# Mutations in a minibinder against a Glycomyces N-acetyltransferase

The target is a RimJ/RimL family protein N-acetyltransferase from Glycomyces.

Target sequence: MSPILETERLALRPLAAADAEALAAINADPEVMRYIGGGSPLTAEETEARTAKAEAHWDAHGWGVFAVSERDTGALVGWAALATPAFLPEILPATELGWRVKRDRWGRGYAPEAARAVLGFAFGELGLDRVVSCIHSENAASIRVAEKLGMTLERVTVVPGHEVPCSVYELKA

Starting binder sequence: METLEELIDMLEFSLYMKYGSPKTVYFALSKLFEKFPDKKAEVLKKFDFEPFFDDEEERKEIKELVKNGDYDKALEILKKKR

Predicted starting complex, target first:
């Protein structure tokens, strides 16, 4: 039985391969992807592959990426996730909290609402004592989400192979 | 949750979802080899490099090097890319 988390407005469940089409629309938006990876949108094929990988991660490990839907409409509006931040070896071992919300749903507080539910799962069910968020230092909106969650800046660094500062926020249980 | 196989899965997933590139793969694998110094061959055979190269000729090159046991050369290709 896969976990289901509920908030006032959102339902969170393990991301499934069937979610790929809805996620492809989100991942194709250049404004959504501006501060992610190299800043380029994803193709539908890339999103399908990533969605299948996220589903497999849930099957293997019992945690991963939650699909985030509005409770009132059933519409998928993004994701919130726990992952190992392998791209930044200097902070390992660590568990990263991340989020992504489709652009036409920005400004509603959905990102912190979803991320707070995932924090409850992380500190409760998984028994973690600490999470981090690795945020592009120019991504002011995501930094504000981390601050709303009560996270504090732990370090500023650079992802190996990239030239842009990465701000690492942390929260202890 | 820290067997070699679990760590490979988590590294692949992380890099595939965010900041995956030949160079970030190189640094992540280097960290893994600090923990498992004698497992270089096993890891390089199991790790899925395909998503991290845009150029098909580079994908072929890394696959052939790993297949032929040329692990140090494979790592050099990862290290040199951006």

All structures described here, and all effects on binding, are computational estimates rather than measurements.

## L to I at position 11

The first candidate changes L to I at position 11, in the binder's first helix, where leucine rests against target A86. Predicted binding is greatly weakened relative to the parent, the best design so far, which here is the starting sequence. The candidate has no reliable pose. Isoleucine branches closer to the backbone and may fit the helix differently, but the contacts do not explain so large a loss.

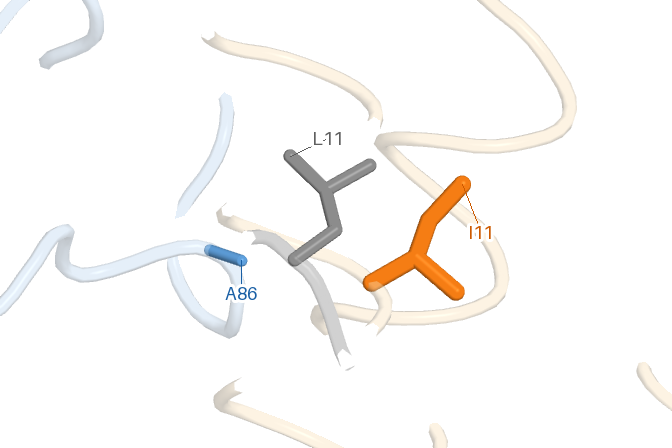
L to I at position 11, overlaid on the parent's pose near target A86, with the old side chain gray, the new one orange and the target blue. Only one of the repeated predictions is pictured each time, with dashes for its possible hydrogen bonds; a bond that most other predictions lack is treated as absent in the text.

## M to L at position 10 and L to I at position 11

This candidate pairs the same isoleucine with M to L at position 10. The original M10 and L11 contact target W63 and A86, respectively. Within the binder, the double change sharply decreases predicted affinity. Again no dependable pose emerges, so leucine at position 10 does not rescue I11.

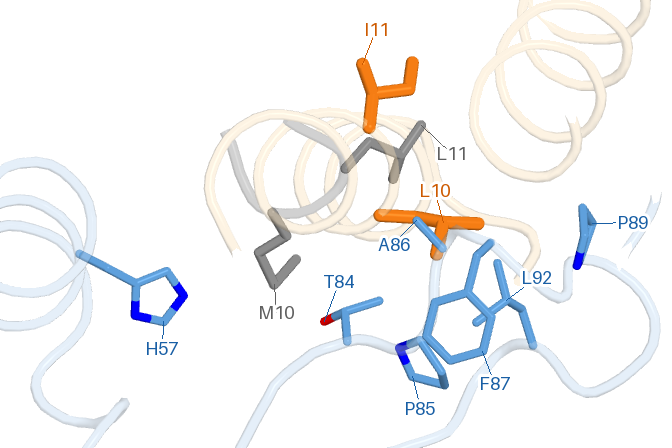
M to L at position 10 and L to I at position 11, overlaid on the parent's pose near target H57, T84, A86 and F87.

## E to T at position 6 and L to I at position 11

Here the isoleucine accompanies E to T at position 6, a first-helix site where glutamate lies against target H61. The paired substitution enhances predicted affinity, and the candidate becomes the parent. T6 only grazes H61, while I11 keeps the contact with target A86. Because I11 alone does poorly, the threonine makes the difference in this background. Removing a negative charge may help, although the contacts offer no clear reason.

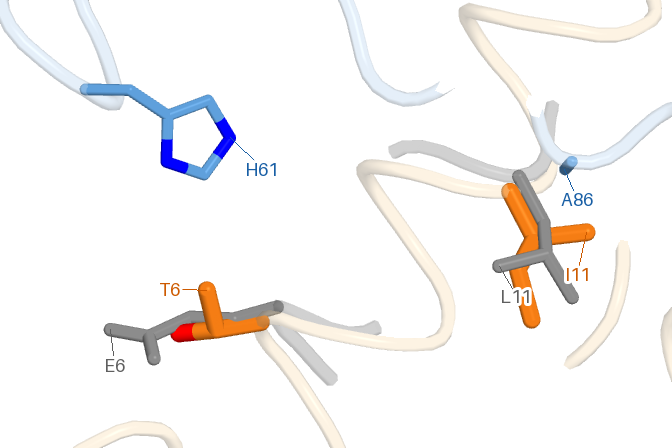
E to T at position 6 and L to I at position 11, with target H61 and A86.

## F to Y at position 13

F to Y at position 13 adds a hydroxyl to a first-helix ring that touches target K53, A54, H57, V65 and A83. The variant is predicted to bind more strongly and is carried forward. Y13 retains K53, A54 and H57 but leaves V65 and A83, while binder M10 gains contact with target H61. The more polar ring may settle away from the hydrophobic residues and adjust how the helix sits.

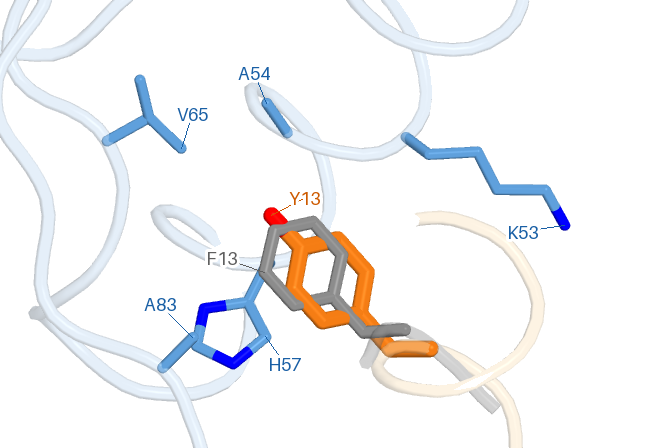
F to Y at position 13, with target K53, A54, H57, V65 and A83.

## M to K at position 17 and S to R at position 21

Lysine replaces M17, which ends the first helix, lies against target R50 and forms a backbone hydrogen bond with it. Arginine replaces S21, a loop residue that brushes target H162. When introduced together, the mutations severely impair modelled binding. The binder cannot be placed with confidence. Repulsion between K17 and target R50 is plausible, but neither mutation is tested alone.

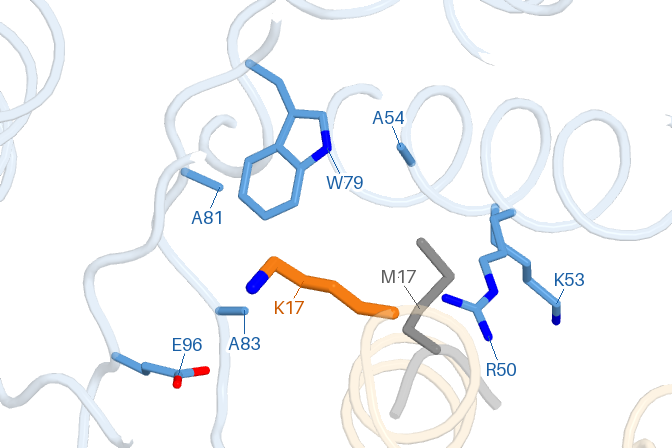
M to K at position 17, with target residues including R50, K53, W79 and E96.

## Y to K at position 16 and K to M at position 31

Lysine replaces first-helix Y16, which lies along target R50 and K53, and methionine replaces second-helix K31, which meets target P89. Computed binding is much weakened relative to the parent, with no trustworthy pose. Exchanging an aromatic ring for a positive charge beside two basic residues is a likely cost, though M31 may also contribute.

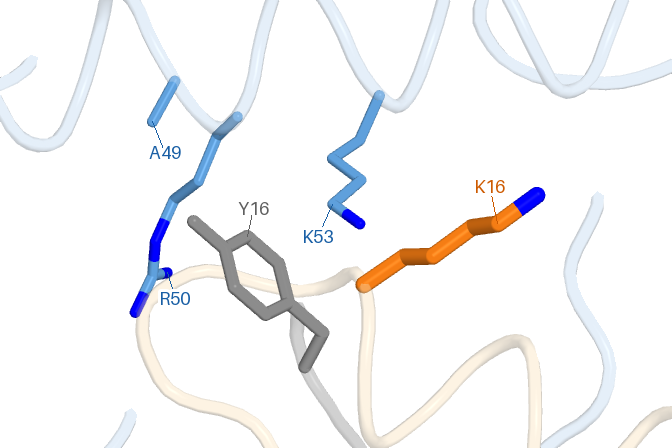
Y to K at position 16, overlaid on the parent's pose near target A49, R50 and K53.

## M to L at position 10

M to L at position 10 now appears alone, in a parent whose methionine contacts target H61 and W63. Within this binder, the change increases predicted affinity and is retained. L10 keeps both contacts and adds target H57. Leucine is compact and less flexible than methionine, which may suit this cluster of aromatic rings. Its earlier pairing with I11, in a binder lacking T6 and Y13, gave no sign of this benefit.

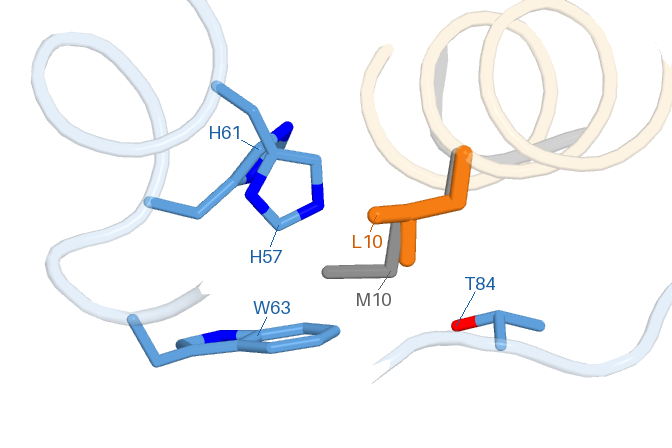
M to L at position 10, with target H57, H61, W63 and T84.

## L to F at position 15 and T to S at position 24

Phenylalanine replaces first-helix L15, which sits against target A86 and F87. Serine replaces binder T24, which lightly touches target P160 and H162. The double substitution greatly reduces predicted affinity and leaves no reliable pose. The larger ring may crowd the target loop, but its effect cannot be separated from that of the serine.

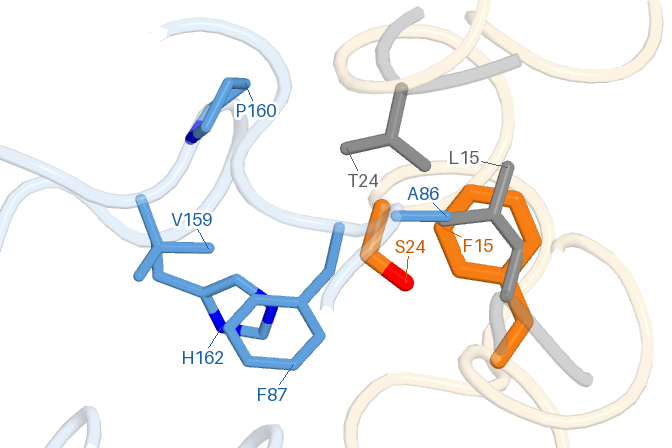
L to F at position 15 and T to S at position 24, with target A86, F87, V159, P160 and H162.

## L to R at position 10 and Y to F at position 16

Arginine replaces L10, which contacts target H57, H61 and W63, and phenylalanine replaces Y16 beside target R50 and K53. This variant is expected to bind less strongly than the parent. R10 keeps H61 and W63 but loses H57, F16 adds target A49, and binder L15 loses its contact with target A86. A long, charged side chain may fit the aromatic cluster less well, although the missing hydroxyl at position 16 could also matter.

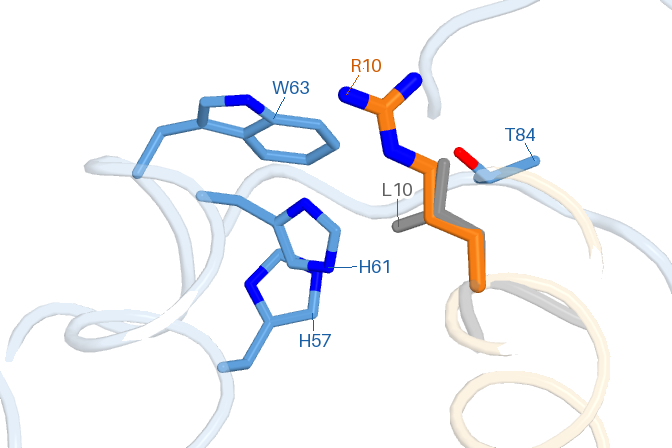
L to R at position 10, with target H57, H61, W63 and T84.

## I to G at position 11

I to G at position 11 removes the side chain that rests on target A86. When introduced into this binder, glycine strongly impairs predicted binding. No convincing pose remains. Glycine offers little packing surface and tends to destabilize helices, and either could account for the loss.

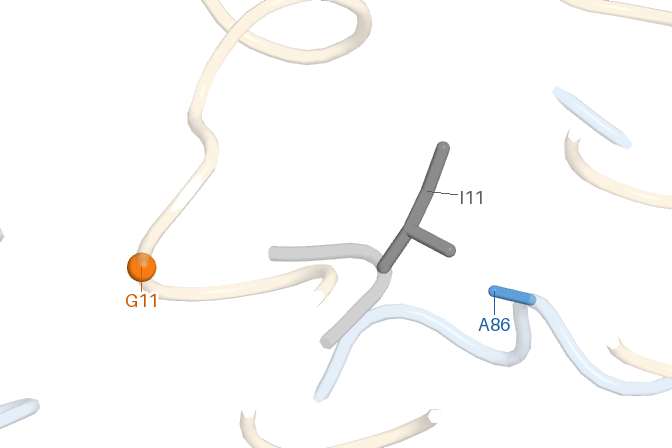
I to G at position 11, overlaid on the parent's pose near target A86.

## R to A at position 82

R to A at position 82 shortens the binder's terminal residue, which makes only glancing contact with target G161. Predicted binding is weakened relative to the parent. A82 has no persistent contact with the target. So marginal a contact does not readily explain the result, though the lost charge could act at longer range.

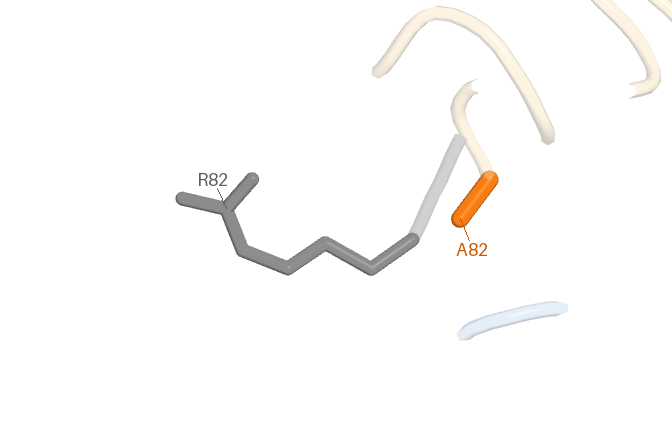
R to A at position 82, with no target residue close enough to be drawn.

## L to E at position 10

L to E at position 10 puts an acidic side chain where leucine meets target H57, H61 and W63. Within the binder, this change greatly decreases computed affinity. E10 forms hydrogen bonds to target H57 and T84 and still lies against H57 and W63, but loses H61. Binder Y16 gains a backbone hydrogen bond with target R50, and binder K18 gains one to the backbone of target C134. These bonds probably fail to repay the cost of stripping water from a carboxylate at a site that suits leucine.

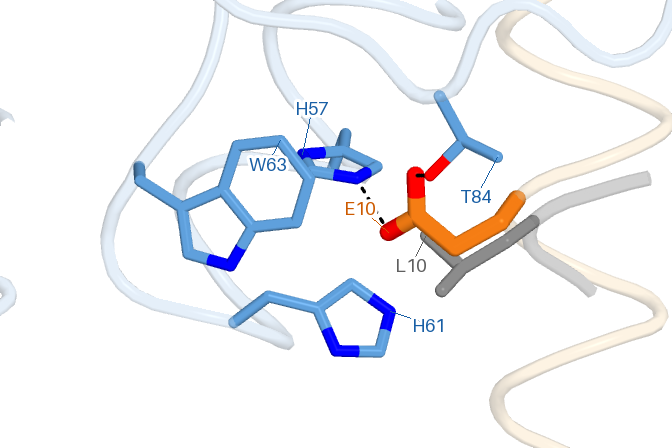
L to E at position 10, with target H57, H61, W63 and T84.

## M to Y at position 17

M to Y at position 17 places an aromatic ring where methionine lies against target R50. The substitution markedly reduces predicted affinity. Y17 preserves the backbone hydrogen bond with R50, but its side chain contacts target W79 instead. The rigid ring may be unable to follow the surface of R50 as flexible methionine does.

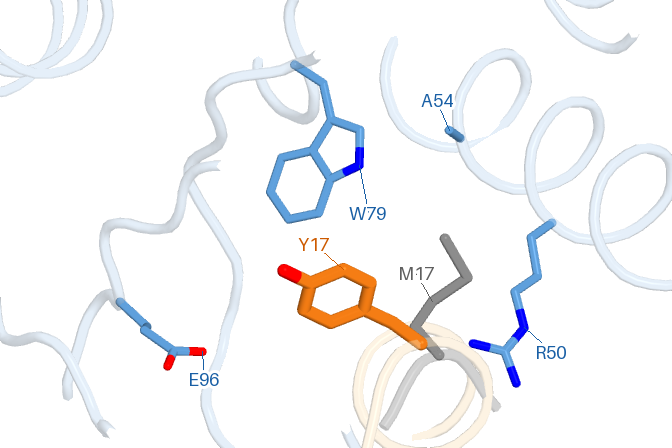
M to Y at position 17, with target R50, A54, W79 and E96.

## Y to K at position 13 and L to D at position 15

Lysine replaces Y13, which contacts target K53, A54 and H57, and aspartate replaces L15 beside target A86 and F87. The variant is predicted to bind far less strongly, and its placement is uncertain. Both mutations put charges at packing sites: K13 may repel target K53, and D15 would face a nonpolar surface. Either could be responsible.

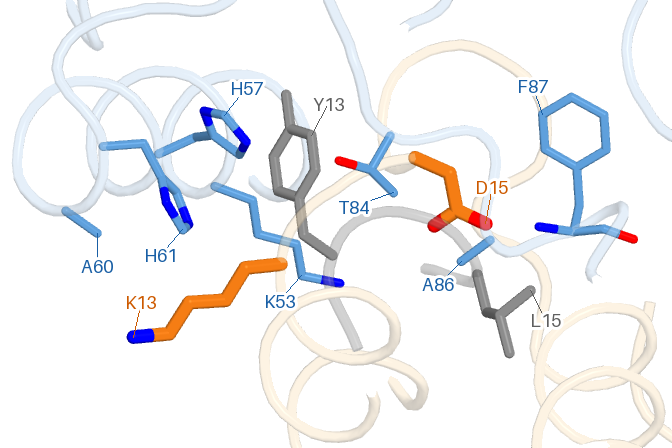
Y to K at position 13 and L to D at position 15, with target residues including K53, H57, A86 and F87.

## M to P at position 17

M to P at position 17 alters both side chain and backbone at a residue that packs and hydrogen-bonds with target R50. When introduced into this binder, proline severely impairs modelled binding. The candidate has no dependable pose. Proline lacks methionine's reach and has no amide hydrogen, so it may both lose the packing and distort the end of the helix.

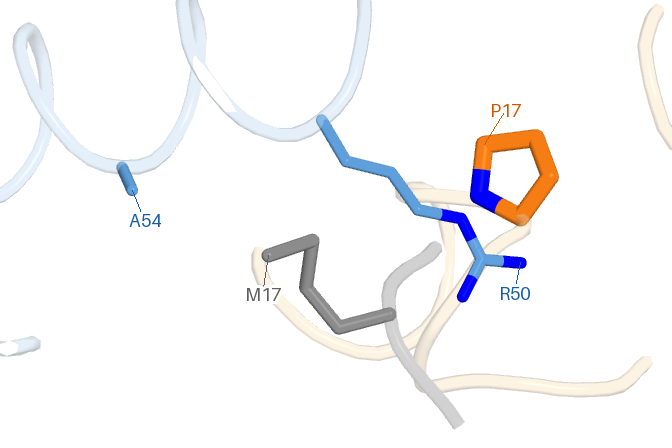
M to P at position 17, overlaid on the parent's pose near target R50 and A54.

## The mutations carried forward

The best design combines E to T at position 6, M to L at position 10, L to I at position 11 and F to Y at position 13. It is predicted to bind far better than the starting design, and its interface is modelled with confidence.

Final binder sequence: METLETLIDLIEYSLYMKYGSPKTVYFALSKLFEKFPDKKAEVLKKFDFEPFFDDEEERKEIKELVKNGDYDKALEILKKKR

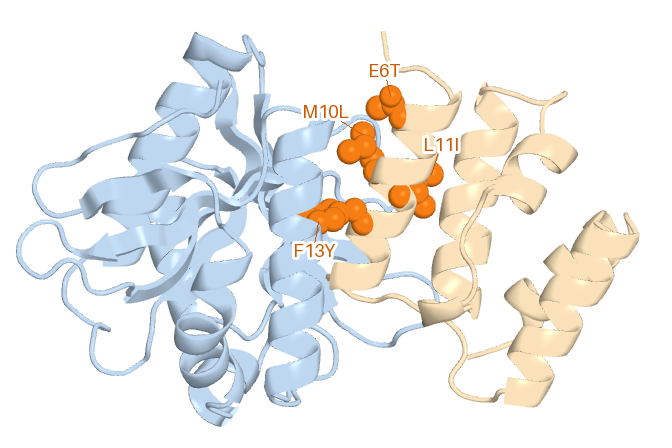
The whole final complex, with the target pale blue, the binder pale orange and the side chains that differ from the start as orange spheres.

## What the predictions favor

The binder's first helix carries most of the interface. Along the target's helical surface, the predictions favor leucine at position 10 against H57, H61 and nearby W63, tyrosine at 13 against K53, A54 and H57, and the original Y16 and M17 against R50. Binder I11 and L15 supply aliphatic packing on the target loop containing A86 and F87. I11 is favored only in designs that also carry T6, and it is not shown to be better than leucine there.

Other contacts appear in the final model but are not tested by mutation. Binder D9 hydrogen-bonds to target H61, S14 to the backbone of target T84 and A86, and K18 forms a salt bridge with target E96. Binder Y19 sits among target G37, F87, V159, H162 and V164, while second-helix K23, F27 and A28 meet target G161, P160 and A86, respectively.

The predictions argue against glutamate at position 10, glycine at 11, tyrosine or proline at 17, and alanine at 82. Paired mutations suggest, less firmly, avoiding positive charge at 10, 13, 16 and 17, and a bulky or acidic residue at 15. Overall, they favor uncharged, well-fitting side chains at the first helix's packing sites, even where a charged alternative adds hydrogen bonds.